# Shaping a Minibinder Against a Transhydrogenase Beta-Like Protein

Our target is a bacterial NADP transhydrogenase beta-like domain-containing protein: MQRVYASFASGVLLLGLVHTLSTPRALTPQALWFASGGLTMLLTGALNLLNRAYGAAAPGLRRTCIGTNVVMTAFAALSGVVGGATAPQLVVVVGLFAGTTALGLTRHALHPTVPPSVFERKGA

We start from this 65-residue minibinder: DIKETLKFLESAYKFVKKTYEKIIKDMKEKGDNDIPTIFVVLNMSLQLTILKTMIDTFKSLKEAE

Co-folded model of the target and the binder:
């Protein structure tokens, strides 16, 4: 579960990066929408990777990550429809966000919060 | 390293917040409520929430050391 979650979160991050770099070079509101959307997706992916590492021990982080995933799934679907995304684009984007949302709700996808054994320690 | 990550995140947060507030002010003063600008504002609101959450997480990790 943890590896599957990391894969989906990394996919969201990479989608965000590609989306940002693909921004039209015009200074229009549509280009700003495209770029800001890409940056938001990138940050959402990074947030899920942080949640995977620390969400079990940090309830504030976990709650915000879940809320962000739900909002981003809805925003991606709405933005895609309004912005004229193709059906394959919508399937990929919505699938990544919905899958990431479902995985972020799964405790088995998070690094466990247990007292360290004598030979195992948490990272900083 | 946590210290350098926090420095980057706080700089990014300040930049996004400044831009967000400017866009909101321009929307109120000019009455611009076009769909792309509304989505930019919504996206930047999420960016601020995400960045704040990341900053708080890394501050907690730093203080736990």
């Amino acid at each position: 579960m943890q590896r599957v979650y990391a894969s989906f979160a990394s996919g969201v991050l990479l989608l965000g990066l590609v989306h940002t770099l693909s921004t039209p070079r015009a200074l229009t509101p549509q280009a700003l929408w495209f770029a800001s959307g890409g940056l938001t997706m990138l940050l959402t992916g990074a947030l899920n990777l942080l949640n995977r590492a620390y969400g079990a021990a940090a309830p504030g982080l976990r709650r915000t990550c879940i809320g962000t995933n739900v909002v981003m799934t809805a925003f991606a679907a709405l933005s895609g429809v309004v912005g004229g995304a193709t059906a394959p684009q919508l399937v990929v984007v919505v699938g990544l966000f919905a899958g990431t949302t479902a995985l972020g709700l799964t405790r088995h996808a998070l690094h466990p919060t247990v007292p360290p054994s004598v030979f195992e320690r948490k990272g900083a | 390293d946590i210290k350098e990550t926090l420095k980057f995140l706080e700089s990014a947060y300040k930049f996004v917040k400044k831009t967000y507030e400017k866009i909101i002010k321009d929307m109120k003063e000019k009455g611009d409520n076009d769909i792309p600008t509304i989505f930019v504002v919504l996206n930047m609101s999420l960016q601020l929430t995400i960045l704040k959450t990341m900053i708080d997480t890394f501050k907690s990790l730093k203080e736990a050391e």

The site is helical and largely hydrophobic. The binder's second helix runs from target P29 and W33, across a small polar patch at S36 and T40, to a stretch rich in leucines. Every structure and outcome you will meet is computed, so these are predictions of binding, not measurements.

## 1. L42M, Q47L and L51P

We expect these swaps to weaken the complex greatly. In the starting design, binder L42 touches target F75, binder L51 touches target L43, and binder Q47 hydrogen-bonds to target S36 and T40. The mutant has no reliable pose. Proline may disrupt the helix, though we cannot separate the three effects.

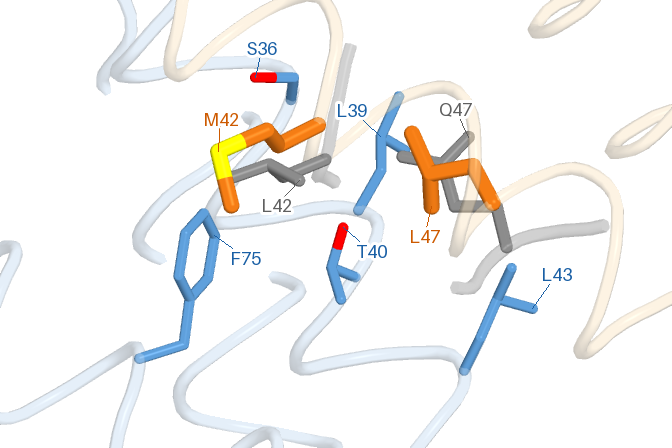
Q47L and L42M near target S36, T40 and F75, with old side chains gray, new ones orange and target residues blue. Only one of the repeated predictions is pictured each time, with dashes for its possible hydrogen bonds; only those that persist from model to model count as bonds in the text.

## 2. P36L and Q47R

This mutant is predicted to engage the target far less strongly than the starting design. Binder L36 keeps proline's partners, target P29, Q30 and W33. Binder R47 still hydrogen-bonds to target S36 and T40, but binder N43 loses its bond to that serine. A charge beside target L39 and L43 may be costly.

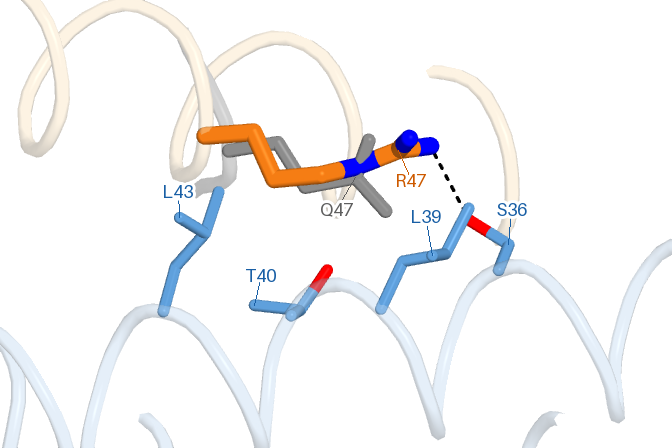
Q47R among target S36, L39, T40 and L43.

## 3. E4D, V40T and Q47M

With these swaps, the binder is predicted to bind more readily. Binder M47 gives up glutamine's hydrogen bonds and lies against target S36, L39, T40 and L43, plausibly suiting those leucines better. Binder T40 keeps valine's contact with target L32 and adds a hydrogen bond to the backbone of target W33. Position 4, on the first helix, makes no lasting contact. The credit stays with the group, and all three carry forward in the current lead.

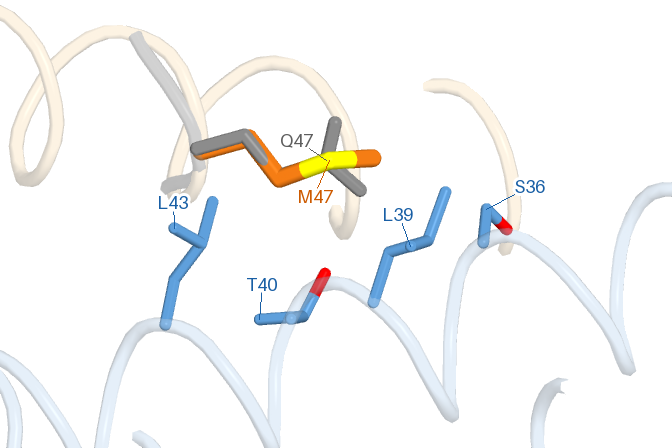
Q47M beside target S36, L39, T40 and L43.

## 4. F39D and I50E

Make these changes, and predicted binding drops sharply. Binder D39 hydrogen-bonds to target W33 but loses phenylalanine's contacts with target L78 and S79. Binder E50 hydrogen-bonds to target T44 but loses isoleucine's contact with target L47. The new bonds probably cannot repay the cost of burying two acids.

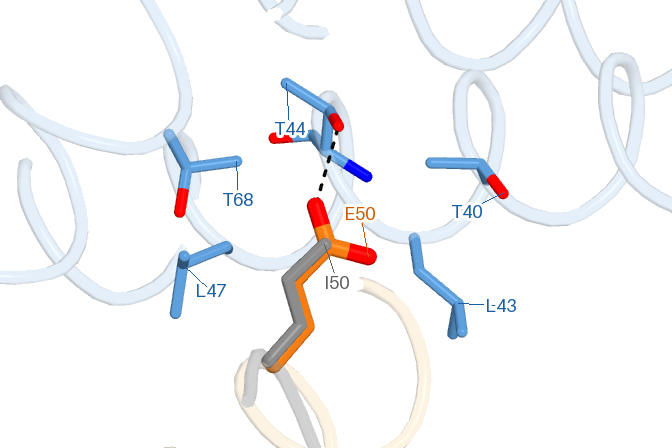
I50E near target L43, T44, L47 and T68.

## 5. L42A and T57V

This pair is expected to strengthen the complex. Binder A42, though smaller than leucine, still reaches target F75. Binder V57 keeps threonine's contacts with target L50 and F119 and adds target L61. Replacing a hydroxyl with a methyl makes sense among such oily neighbors, although neither swap is tested alone. Both join the current lead.

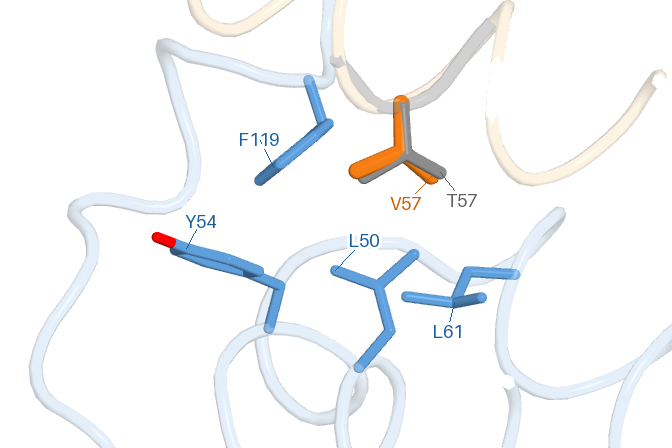
T57V with target L50, Y54, L61 and F119.

## 6. I50L and S60W

In the model, this mutant holds the target less strongly than the current lead. Binder L50 keeps isoleucine's partners and adds target T44. Binder W60 trades serine's contact with target F119 for target Y54 and A57. Meanwhile, binder V57 loses target L50 and F119, and binder A64 loses target V118. The bulky ring may displace this end of the helix.

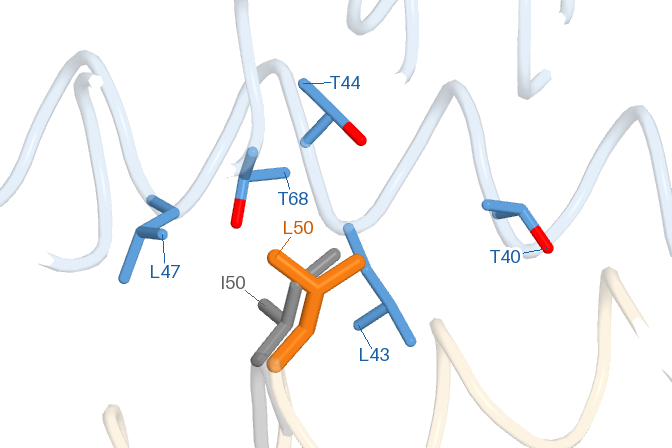
I50L near target L43, T44, L47 and T68.

## 7. N33T, I35F and V41A

With these three, the binder is predicted to bind less readily. Neither loop position 33 nor helix position 41 holds the target steadily, before or after. At the second helix's start, binder F35 exchanges isoleucine's partner, target W33, for target V82. Binder F39 also loses target S79, so the neighboring rings may compete for room.

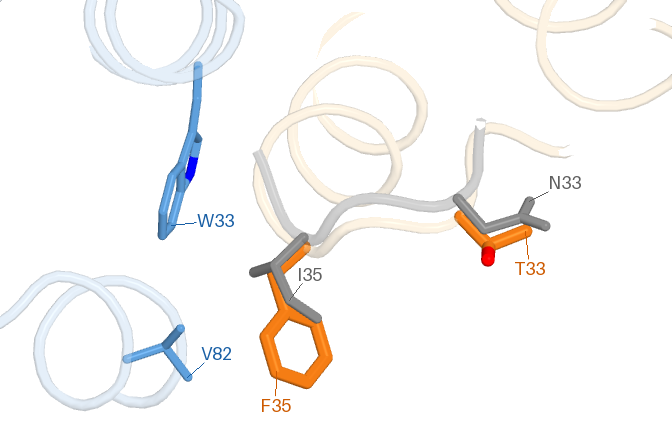
I35F and N33T, with target W33 and V82.

## 8. T19A, E21K and I35F

The computed result is impaired binding. Binder positions 19 and 21 sit on the first helix, with no stable target contact in either version. Binder F35 again leaves target W33 for V82, and binder F39 again loses target S79. The repetition casts suspicion on I35F.

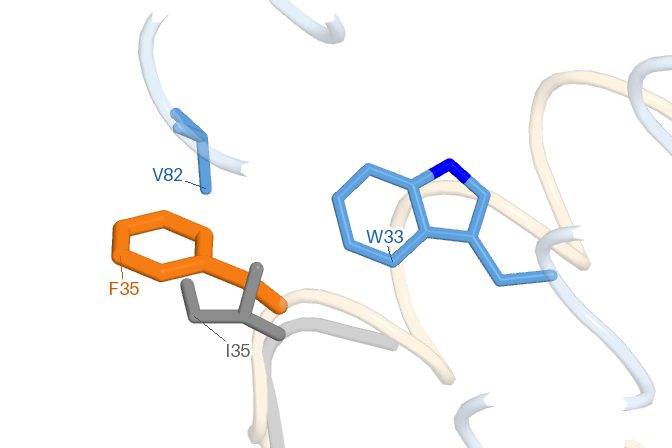
I35F beside target W33 and V82.

## 9. I35F and I38V

We expect a weaker complex from this pair. Binder position 38 has no steady partner with either residue. Binder F35 now loses target W33 without finding a replacement, and binder F39 once more loses target S79. Three different backgrounds suggest that isoleucine fits position 35 better.

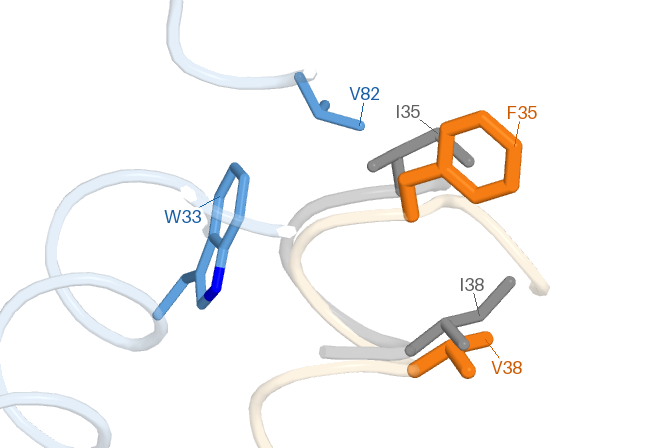
I35F and I38V, with target W33 and V82.

## 10. I35F and F39I

This mutant is predicted to engage less strongly than the current lead. Binder F35 now reaches target W33, L78 and V82. But binder I39 keeps only target W33, where phenylalanine also covered F75, L78, S79 and V82. The ring at 35 seems to compensate only partly.

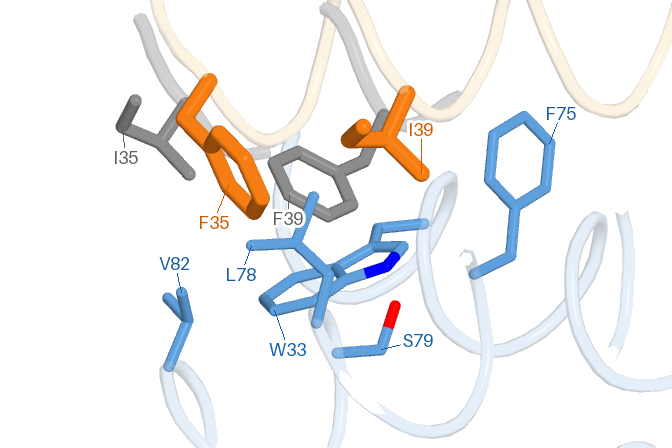
F39I and I35F near target W33, F75, L78, S79 and V82.

## 11. D34Y and F39Y

Given two tyrosines, the binder is modelled as binding much less readily. In the loop, position 34 loses its faint contact with target P29. Binder Y39 merely grazes target W33, G37 and S79. Tyrosine adds just a hydroxyl, yet phenylalanine's broad packing disappears, suggesting that this pocket has little room for a polar tip.

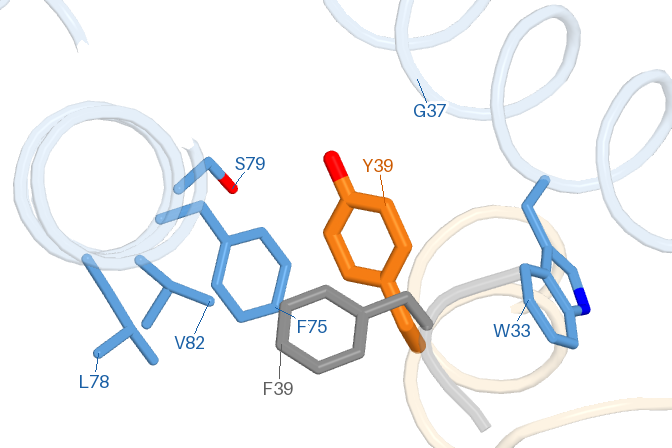
F39Y near target W33, G37, F75 and S79.

## 12. P36L, A42S and M47I

What follows here is a large predicted loss of binding. Binder L36 retains proline's partners, while binder S42 only brushes target F75, where alanine packed. Binder I47 keeps target L39, T40 and L43 but loses S36. A branched side chain may not follow this surface as flexible methionine does, though the other swaps could share the blame.

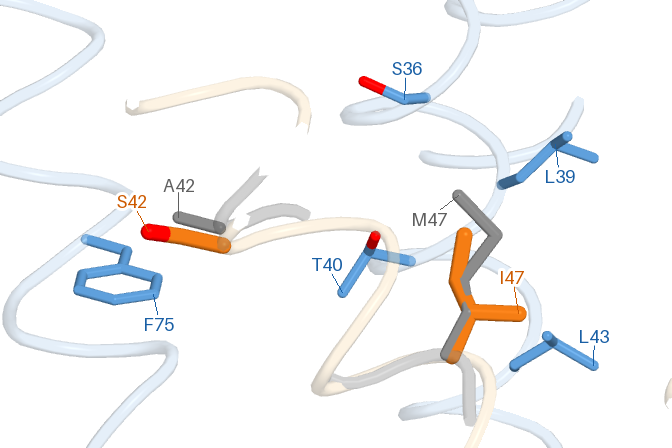
M47I and A42S near target S36, L39, T40, L43 and F75.

## 13. L46W and E63F

These swaps are expected to weaken the complex substantially. Binder W46 keeps target V71 but trades target T40 for T68, and binder M47 loses target S36, perhaps through crowding. Near the binder's end, F63 abandons glutamate's salt bridge to target R121 and finds no steady partner.

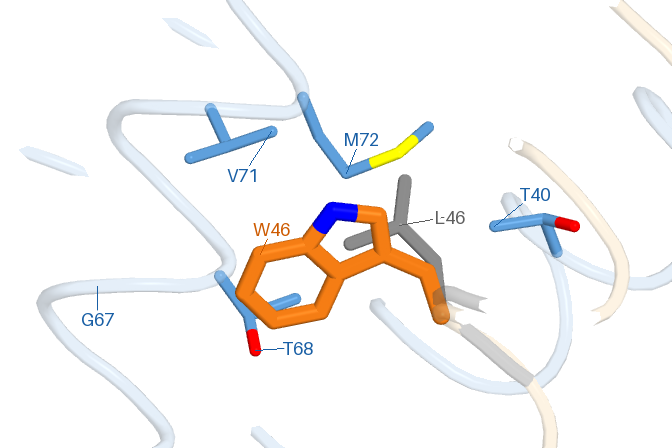
L46W near target T40, T68 and V71.

## 14. M47F and A64Q

The model has this mutant engaging far less strongly than the current lead. Binder F47 retains target L39 and L43 but loses S36 and T40. Binder Q64 scarcely reaches target V118, which alanine sat against. Hydrophobicity alone seems insufficient at 47, where shape probably matters too.

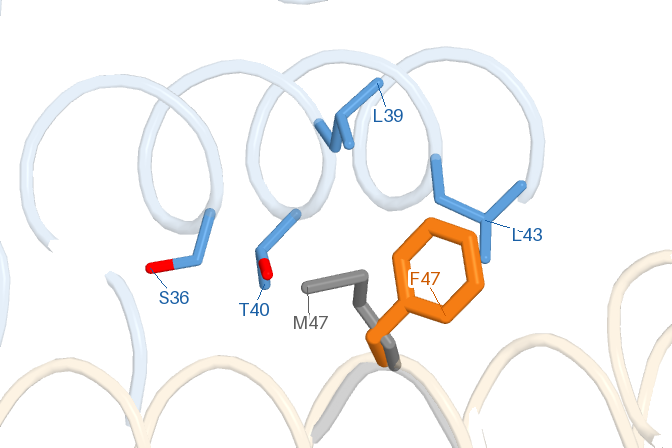
M47F beside target S36, L39, T40 and L43.

## 15. F39N, T49V and E63D

With this trio, the binder is predicted to bind far less readily. No trustworthy pose emerges, so we can only reason from the current lead. There, binder F39 fills its pocket, binder T49 skims target T64, and binder E63 pairs with target R121. Small, polar asparagine would likely leave the pocket underfilled, and shorter aspartate might miss the arginine.

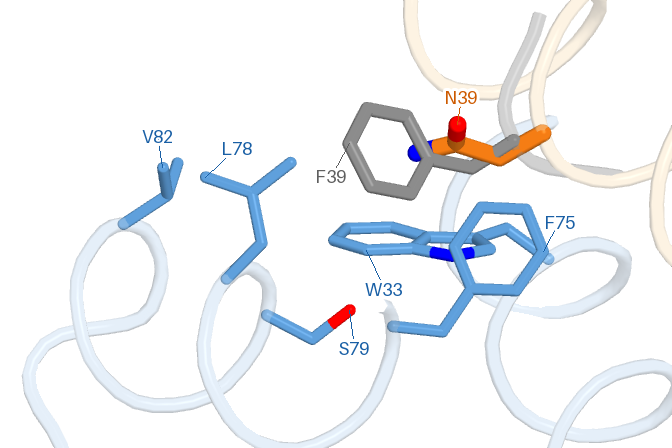
F39N with target W33, F75, L78, S79 and V82.

## 16. L46R and L51I

The predicted consequence is severe impairment. In the current lead, binder L46 rests on target T40 and V71, and binder L51 on target L43. The mutant's placement is uncertain, so its contacts cannot explain the result. Still, burying arginine seems a likelier problem than exchanging leucine for its isomer.

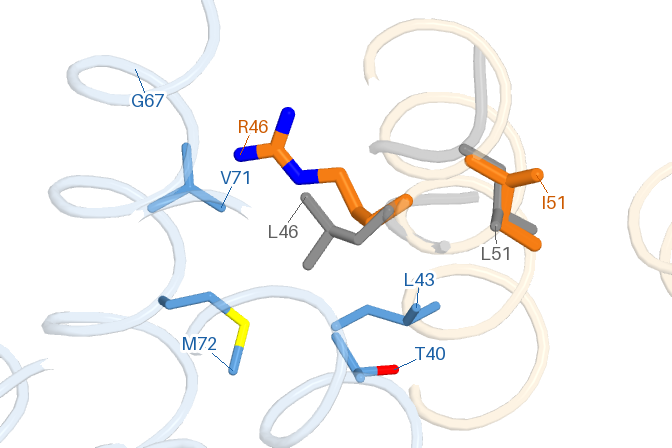
L46R and L51I, laid onto the current lead's pose, near target T40, L43 and V71.

## 17. T37F, F39K and E63K

We expect a much weaker complex here. Binder F37 packs against target P29 and L32, where threonine hardly touched P29. However, binder K39 retains only target W33, and binder K63 loses the salt bridge to target R121, whose charge it now shares. Those losses plausibly outweigh the new packing.

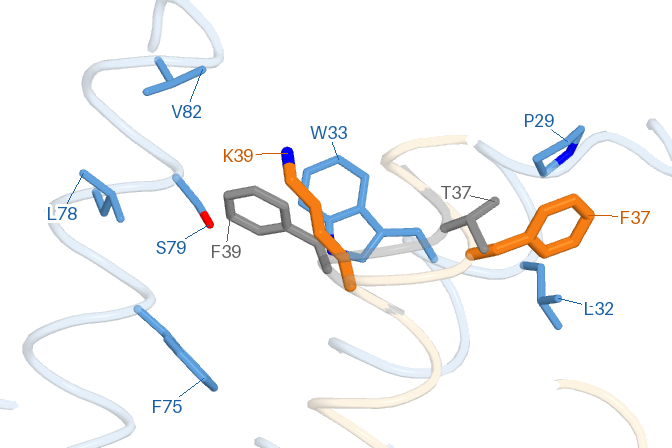
F39K and T37F near target P29, L32, W33 and F75.

## 18. I35N and M47R

This mutant is predicted to engage far less strongly than the current lead, and it has no dependable pose. Binder I35 had rested on target W33, and binder M47 on the patch around target L39 and L43. Both swaps put polar groups against greasy surfaces, which may explain the loss.

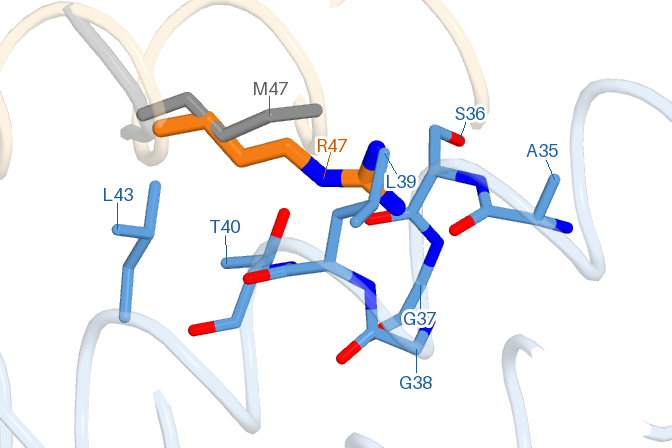
M47R, laid onto the current lead's pose, near target S36, L39, T40 and L43.

## What this target wants

The best design is mutant 5, carrying E4D, V40T, L42A, Q47M and T57V. Its modelled interface is confident, and its predicted binding is far better than at the start.

Here is its sequence: DIKDTLKFLESAYKFVKKTYEKIIKDMKEKGDNDIPTIFTVANMSLMLTILKTMIDVFKSLKEAE

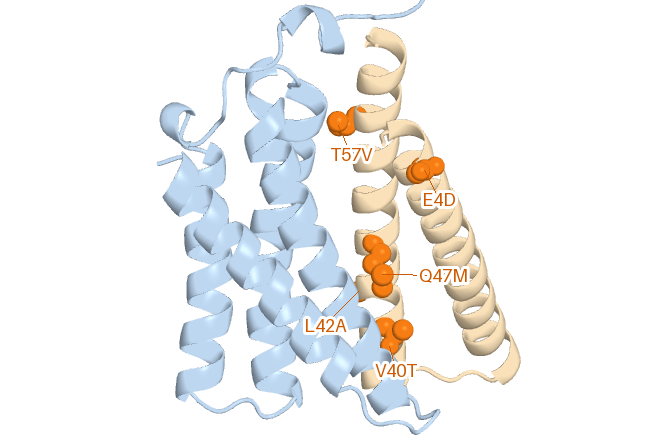
The final complex, with the target pale blue, the binder pale orange and side chains that differ from the start as orange spheres.

The predictions favor one long, mostly hydrophobic helical face. At one end, they favor binder I35 and P36 against target W33, with phenylalanine at 39 spanning target W33 to V82. In the middle, they favor small alanine at 42, flexible methionine at 47, and aliphatic side chains at 46, 50 and 51. Farther along, binder M54, V57, F58 and L61 continue the nonpolar face, with small residues at 60 and 64.

The favored polar contacts are few: binder T40 to the backbone of target W33, binder N43 to target S36 and T40, and binder E63 to target R121.

The predictions discourage charges at binder positions 39, 46, 47 and 50, large rings at 35, 46, 47 and 60, and proline in mid-helix. Because the swaps always come in groups, the firmest lessons are the recurring ones: keep I35, F39, M47 and E63.